The target is a MarR family transcriptional regulator, possibly just one domain of it: MATLRERKTYRDQVLRVLYEAVEGNRLLGITGAQLRRDLHVPEQDLAAACTYLAGEGLITVDWEPGNTPAMVTLTHEGIRHMEADEESTAESPHTREGLERG

The starting design is a 94-residue helical minibinder: SEEVYRALRKKYPSEEYLEIIDRLYELLDRYVARGGEPSEEEVRELIELAKEDYELVMAVLYNFKDYYKEEIGDEEKVKQYLLLIQELHKWKAQ

Predicted structure:
């Protein structure tokens, strides 16, 4: 049984993989098979992470029979979520870099 | 739909993948333009492609379906792609 911390980590990993794929190609999602290969997360935990993220409106999931993800895609809201996370951890917006500590 | 096709070719650049993608795109172009349900011949062609690379064929179908659902909002085309996906699920379950 995955701990809460592990479950949160899995969610972040799913979002990160999808966001990196969007950078290369905004129009494409990731197959469930690709996602399982990339993440090395137990299948049950991956399905749970996808269910949670879909409930948050951050991804859409196309399910295969048996509750297995077939295709996973960031929604527009998911993209905004990842960009907001990057901004809150980023240190170099164009104008802010010159005003650091100011 | 040409945007998704180009994106797929960029993501799967090997000659083997591109051959499958191009054959599948030609099939999809005819099927979607004709409308309605897939014919027995179209289903057979789809299955032949899926025998070569099931994951790739599913990736193509789902990405086109997602494009028409999320970017265009064309419910009829979404249904057409879902019918093809359903045929592949039925074939795979045998």
């Amino acid at each position: 049984m995955a701990t809460l911390r592990e479950r949160k980590t899995y969610r972040d990993q799913v979002l990160r993989v999808l966001y990196e794929a969007v950078e290369g190609n905004r129009l494409l999602g990731i197959t469930g098979a690709q996602l399982r290969r990339d993440l090395h997360v137990p299948e049950q935990d991956l399905a749970a992470a996808c269910t949670y993220l879909a409930g948050e409106g951050l991804i859409t999931v196309d399910w295969e029979p048996g509750n297995t993800p077939a295709m996973v895609t960031l929604t527009h809201e998911g993209i905004r979520h990842m960009e907001a996370d990057e901004e809150s951890t980023a240190e170099s917006p164009h104008t802010r870099e010159g005003l650091e500590r100011g | 739909s040409e945007e998704v096709y180009r994106a797929l070719r960029k993501k799967y650049p090997s000659e083997e993948y591109l051959e499958i993608i191009d054959r599948l795109y030609e099939l999809l172009d005819r099927y979607v333009a004709r409308g309605g349900e897939p014919s027995e011949e179209e289903v057979r062609e789809l299955i032949e492609l899926a025998k070569e690379d099931y994951e790739l064929v599913m990736a193509v179908l789902y990405n086109f379906k997602d494009y028409y659902k999320e970017e265009i909002g064309d419910e009829e085309k979404v249904k057409q792609y879902l019918l093809l996906i359903q045929e592949l699920h039925k074939w795979k379950a045998q």

The site combines a loop carrying the target's L27, L28 and G29, a helix presenting its A33 and R37, and a strand region around its D62, A70 and M71. From binder helix 1, A7, L8 and K11 gather around target L28, and K11 hydrogen bonds to the backbone of target G29. N63 on helix 4 engages the same two residues.

Elsewhere on helix 4, E55 meets target T31, A33 and R37, Y62 lies against target D62, A70 and M71, and K65 forms a salt bridge with target D62. On helix 5, H89 rests against target P65.

All structures and binding outcomes here are computed predictions, and none comes from an experiment. Each design is built on the template, meaning the best design so far. Residues belong to the binder unless marked as the target's.

## Design 1: E15P and H89Y

The E15P/H89Y variant's predicted affinity rises above the template's. On helix 5, Y89 keeps the histidine's contact with target P65 and adds target E64, plausibly because the larger ring covers more surface. Position 15 on helix 2 has no steady contact either way, though a contribution from proline can't be excluded. Both replacements carry forward.

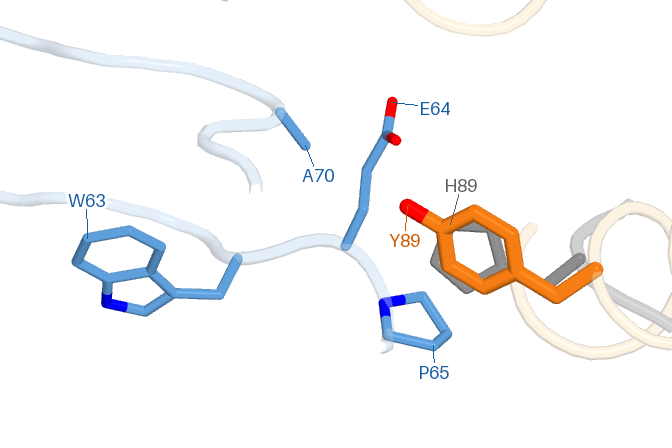
H89Y beside target E64 and P65, with the old side chain gray, the new one orange and target residues blue. The close-ups each come from a single predicted structure, whose polar contacts are dashed; some don't hold up in repeat predictions, and the text doesn't count them.

## Design 2: N63Q and Q86K

With N63Q and Q86K, the binder is expected to bind less avidly. Q63 still touches target L28, still bonds to the target G29 backbone and adds target M71, while E71 picks up target L27. Position 86 on helix 5 stays off the interface. These contacts don't explain the drop, and the template stands.

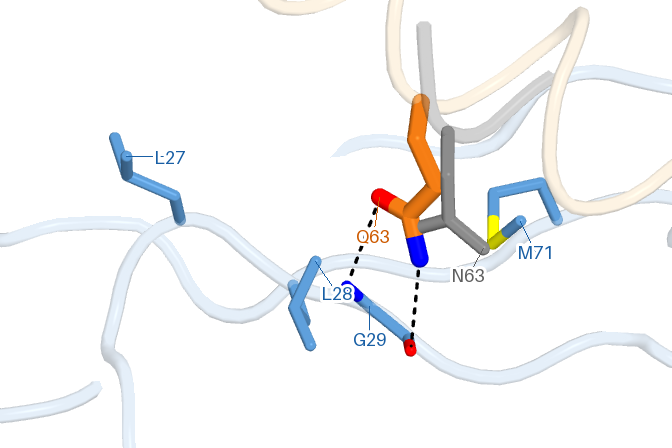
N63Q near target L28, G29 and M71.

## Design 3: E3R and E55K

Basically, E3R with E55K pushes predicted binding sharply downward. In the template, E3 on helix 1 only grazes target L27, whereas E55 sits against target A33 and pairs with target R37. The variant can't be placed reliably on the target. Lysine facing arginine is the likely problem, although two charges are reversed at once. Neither replacement is kept.

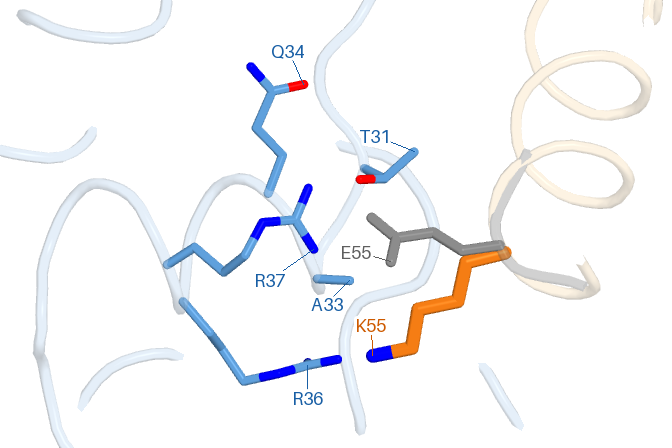
E55K laid onto the earlier design's pose, near target T31, A33 and R37.

## Design 4: M58Q and K70's introduction by E70K

The M58Q/E70K variant's computed affinity climbs above the template's. Neither of these helix 4 positions has a steady contact beforehand. Now Q58 hydrogen bonds to target E64 and leans on target A70, while K70 hydrogen bonds to target T60. Both new side chains can donate to oxygen atoms on the target's strands, so either or both could account for the gain. This becomes the template.

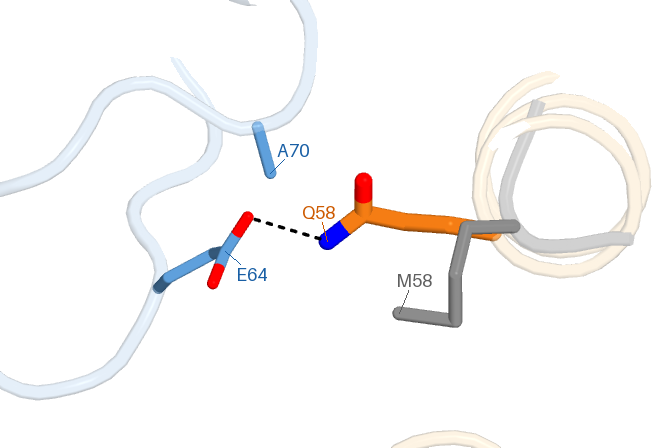
M58Q beside target E64 and A70.

## Design 5: V4L and Y89N

With V4L and Y89N, the model suggests the binder may well hold the target less tightly. On helix 1, L4 settles against target L27, which valine only brushes, and E71 gains a salt bridge to target R26. However, N89 loses target E64 and hardly reaches target P65. Giving up the ring's surface probably outweighs those gains, and the template stays.

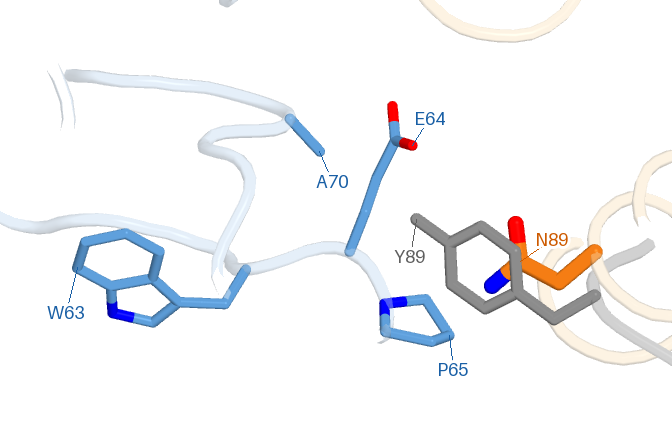
Y89N near target E64 and P65.

## Design 6: Y62N and Y89T

Y62N with Y89T drives modelled binding far downward. The template's Y62 covers target D62, A70 and M71, and its Y89 covers target E64 and P65. With small polar residues at both positions, no dependable binding arrangement emerges. Lost packing is a reasonable explanation, but the blame can't be divided. Both are dropped.

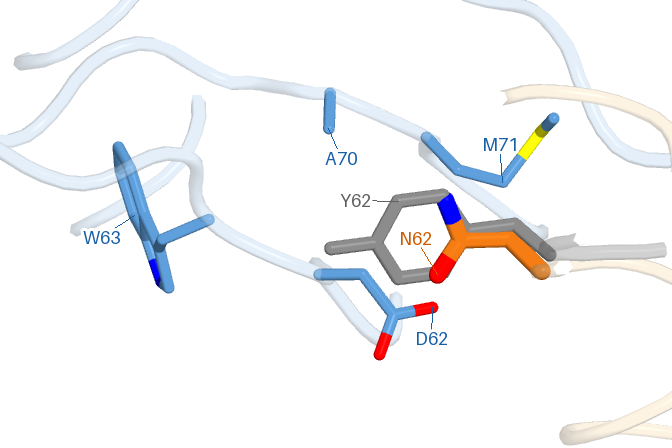
Y62N laid onto the earlier design's pose, near target D62, A70 and M71.

## Design 7: A7L and E55P

The A7L/E55P variant's predicted affinity sinks far below the template's. Beforehand, A7 touches target L28, and E55 hydrogen bonds to target T31 while contacting target A33 and R37. Afterwards, the binder's placement is uncertain. Proline is the stronger suspect, since it removes the carboxylate and may distort helix 4. The template is unchanged.

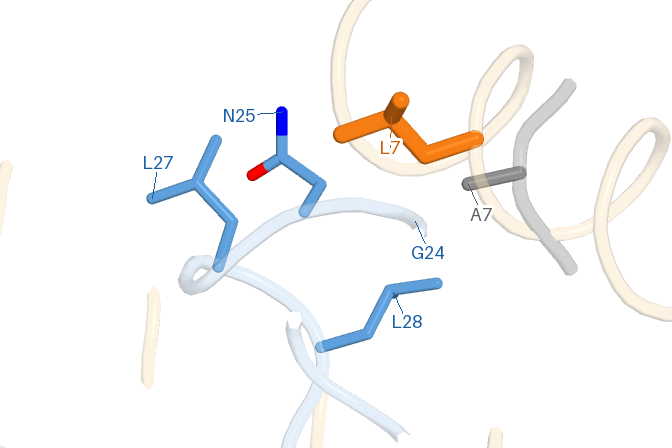
A7L near target N25, L27 and L28.

## Design 8: K11R and Y62Q

With K11R and Y62Q, the binder is predicted to bind much less avidly. R11 reproduces lysine's contacts with target L28 and G29. Q62 holds on to target M71 but loses target D62 and A70, and the binder shifts on the site. That points toward the missing aromatic ring, and neither replacement goes forward.

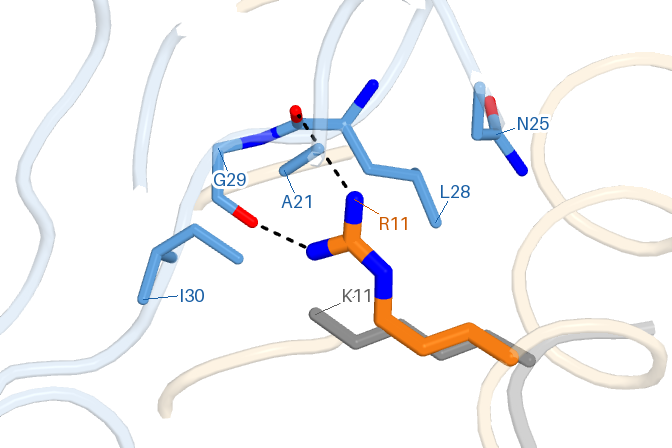
K11R beside target L28 and G29.

## Design 9: Y54G and E55R

Basically, Y54G with E55R sends expected binding steeply downward. Y54 only skims target E64 in the template, while E55 engages target T31, A33 and R37. The variant has no trustworthy docked position. Arginine could repel target R37, and glycine could loosen helix 4, so both may hurt. The pair is discarded.

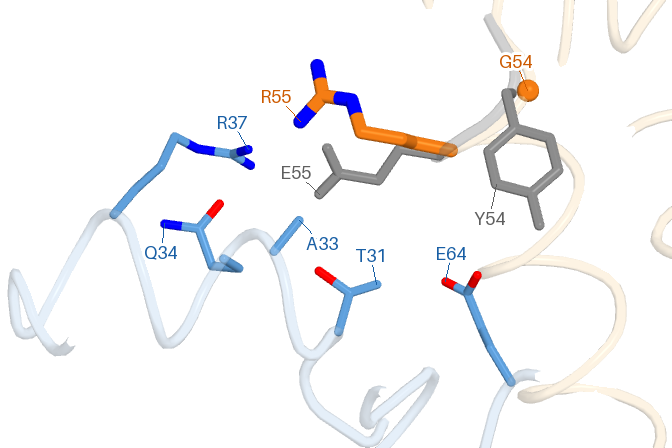
E55R and Y54G laid onto the earlier design's pose, near target T31, R37 and E64.

## Design 10: E55M and Y62F

The E55M/Y62F variant's computed affinity falls far below the template's. Methionine can't replace E55's salt bridge to target R37, and phenylalanine removes the hydroxyl from the ring lying over target D62, A70 and M71. The complex is too uncertain to show new contacts, so whether phenylalanine alone would be tolerated remains open. The template holds.

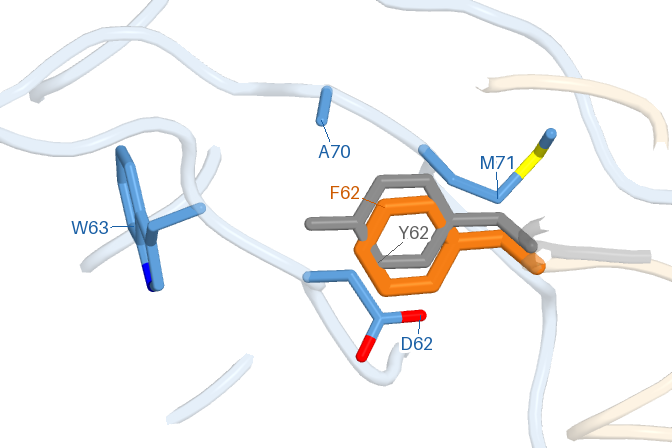
Y62F near target D62, A70 and M71.

## Design 11: E3W and Q58I

With E3W and Q58I, the binder is expected to grip the target far more weakly. Isoleucine can't make Q58's hydrogen bond to target E64, and its branched shape suits a helix less well. Tryptophan adds bulk where E3 just brushes target L27. With no reliable placement for the variant, these are only candidate causes. Neither is retained.

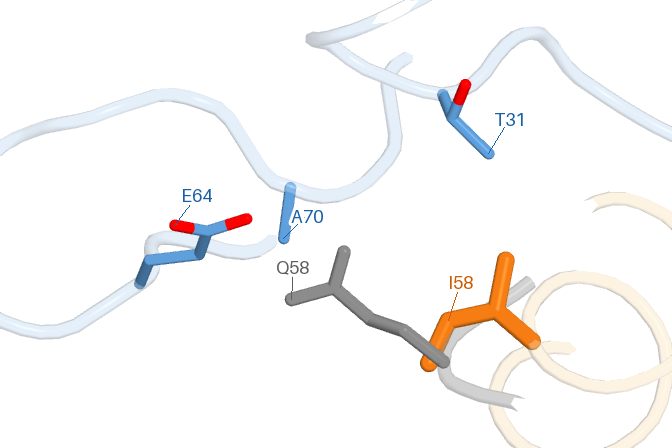
Q58I near target T31, E64 and A70.

## Design 12: Y54K and Y62R

Y54K with Y62R pushes predicted binding a long way downward. Helix 4 gives up one ring at the fringe of target E64 and another seated on target D62, A70 and M71, and no convincing complex results. Positive charges might seem a match for those acidic residues, but apparently they don't make up for the lost packing. The template remains.

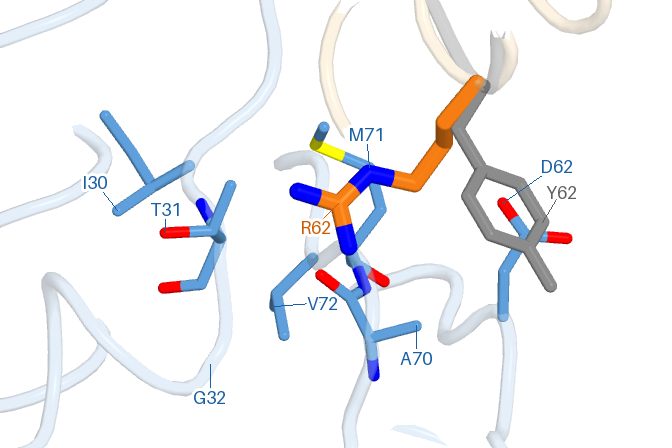
Y62R laid onto the earlier design's pose, near target D62, A70 and M71.

## Design 13: A59M and N63M

The A59M/N63M variant's modelled affinity drops far below the template's. On helix 4, M59 presses against target T31 and M71, which alanine scarcely reaches. M63 keeps target L28 but loses the hydrogen bond to target G29. Meanwhile, E3 gains target L27 and L8 comes off target L28. The lost bond, crowding or both may be responsible, and the pair is set aside.

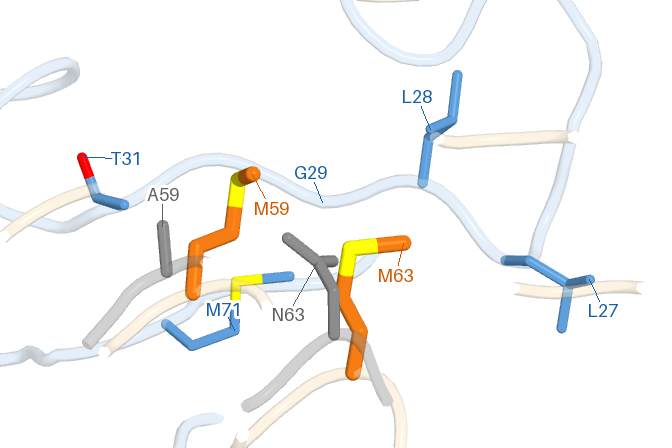
N63M and A59M near target L28, G29, T31 and M71.

## Design 14: Q58K and Y89Q

With Q58K and Y89Q, the binder may well bind far less avidly, according to the prediction. K58 trades the hydrogen bond to target E64 for a salt bridge, but Q89 only grazes target E64 and P65. E55 also loses target A33 and R37. The new charge pair seems poor compensation for these losses, so the template stays.

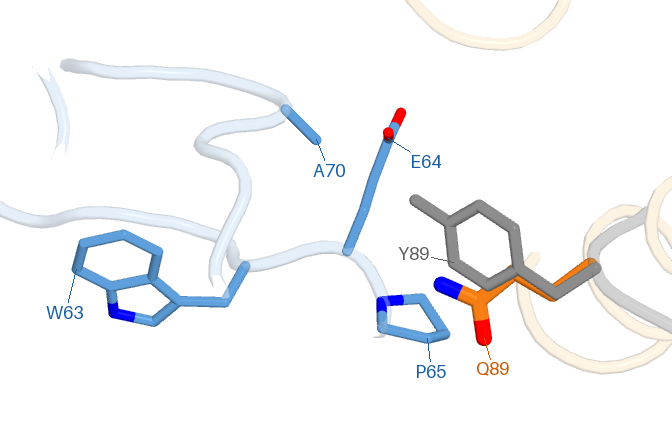
Y89Q beside target E64 and P65.

## Design 15: Q58F and K70R

Basically, Q58F with K70R pulls computed binding sharply downward. F58 still touches target A70 but can't hydrogen bond to target E64. R70 leaves target T60 for glancing contacts with target R26, L27, T73 and L74. V4 gains target L27, while E55 loses target A33. Losing the hydrogen bonds gained in design 4 is the likeliest cause, and neither replacement is kept.

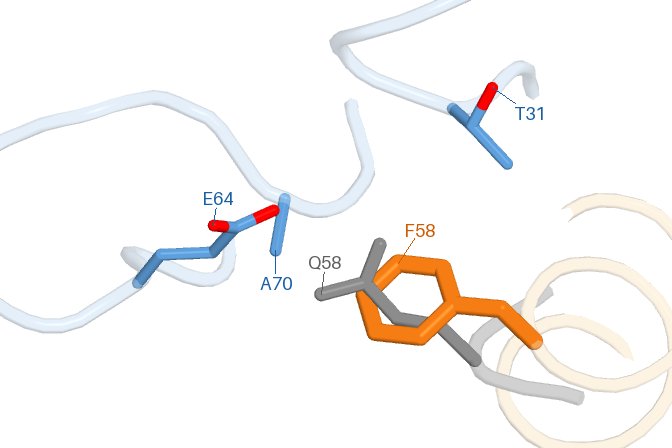
Q58F near target T31, E64 and A70.

## Design 16: D66N and Y89L

The D66N/Y89L variant's predicted affinity rises above the template's. D66 on helix 4 holds a negative charge close to target D62, and the similarly sized, neutral N66 turns that likely repulsion into a hydrogen bond. L89 preserves the contacts with target E64 and P65, suggesting that a ring isn't required there. Y54 also gains a hydrogen bond to target E64. The credit can't be split, and both replacements enter the template.

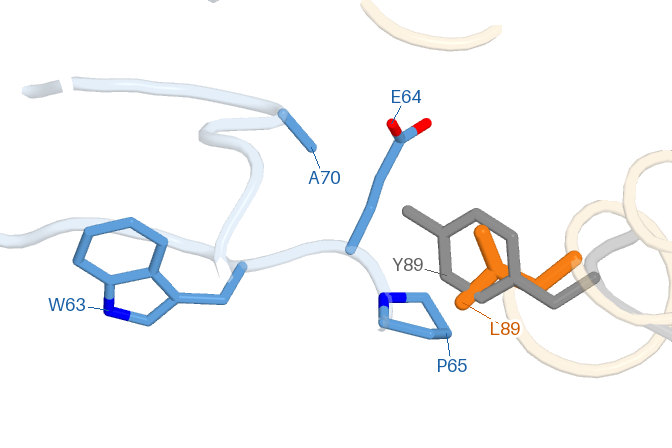
Y89L beside target E64 and P65.

## Design 17: Q58L and E71Q

With Q58L and E71Q, the binder is expected to bind much less tightly. L58 makes only faint contact with target E64 and A70, and the hydrogen bonds from both Q58 and Y54 to target E64 disappear. Farther along helix 4, Q71 loses glutamate's contact with target L27. This again suggests that target E64 needs polar partners, though E71Q may contribute. Both are dropped.

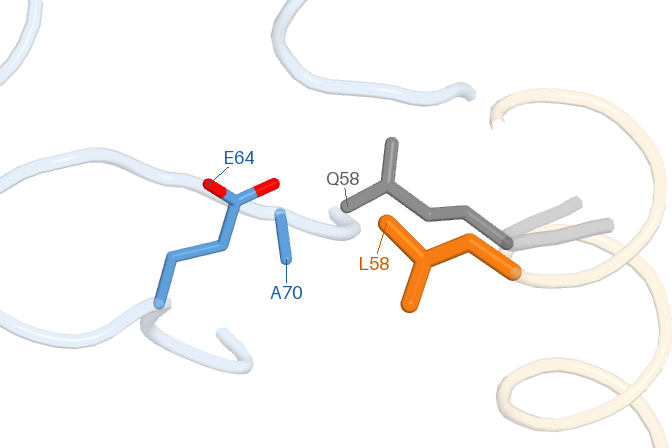
Q58L near target E64 and A70.

## Design 18: K10E and N63Q

K10E with N63Q moves modelled binding far downward. On helix 1, K10 brushes target G24 and N25, and E10 brushes only the latter. Q63 matches asparagine's contacts with target L28, G29 and M71, so the contacts leave the loss unexplained. N63Q also features in design 2's decline, which casts suspicion on the longer amide without isolating it. The template stands.

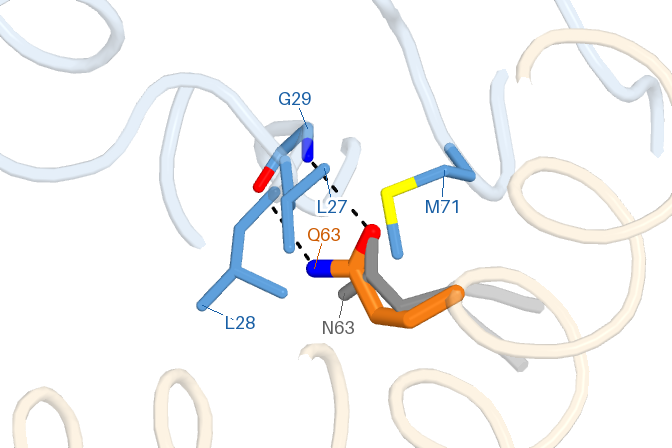
N63Q beside target L28, G29 and M71.

## Design 19: A7L and K11R

The A7L/K11R variant's predicted affinity stays about level with the template's. Both positions keep target L28, while L7 adds target N25 and L27, and R11 hydrogen bonds to the backbone of target A21 and G29. The extra contacts bring no clear benefit, so the template is retained. Their tolerance here does suggest that E55P and Y62Q drive the losses in designs 7 and 8.

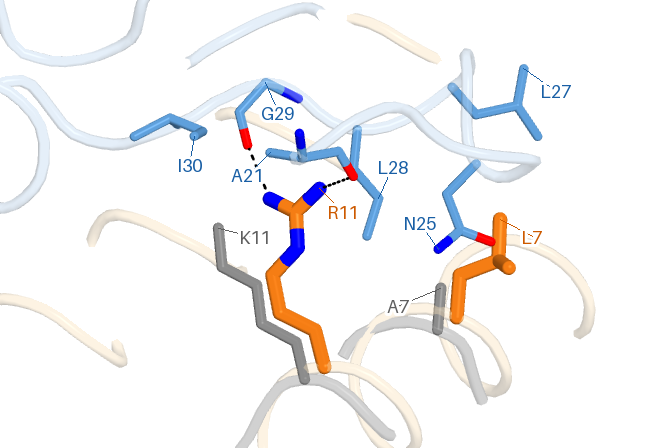
K11R and A7L near target A21, N25, L27, L28 and G29.

## The resulting binder

The overall best is design 16: SEEVYRALRKKYPSPEYLEIIDRLYELLDRYVARGGEPSEEEVRELIELAKEDYELVQAVLYNFKNYYKKEIGDEEKVKQYLLLIQELLKWKAQ

It carries E15P, M58Q, D66N, E70K and H89L relative to the start. It is predicted to bind far better than the starting design, with a confidently modelled interface.

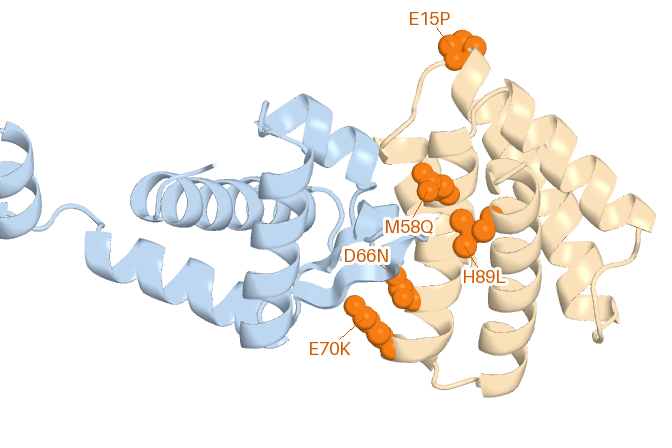
The whole final complex, with the target pale blue, the binder pale orange and side chains that differ from the start as orange spheres.

## What this target wants

The predictions favor an interface carried mainly by helix 4, with glutamate at 55 facing target T31 and R37, and tyrosine at 62 lying over target D62, A70 and M71. Around them, they favor neutral amides: Q58 for target E64, N63 for the target G29 backbone and N66 for target D62. Y54, K65 and K70 add polar links to target E64, D62 and T60, respectively. On the flanks, A7, L8 and K11 surround target L28, and position 89 does best with a sizeable packing residue, leucine or tyrosine, against target P65.

Since the replacements come in pairs, advice on single positions is inferred. The predictions argue against losing the acid at 55, removing the ring at 62, using hydrophobic residues or lysine at 58, lengthening the side chain at 63, leaving an acid at 66, and putting asparagine, threonine or glutamine at 89.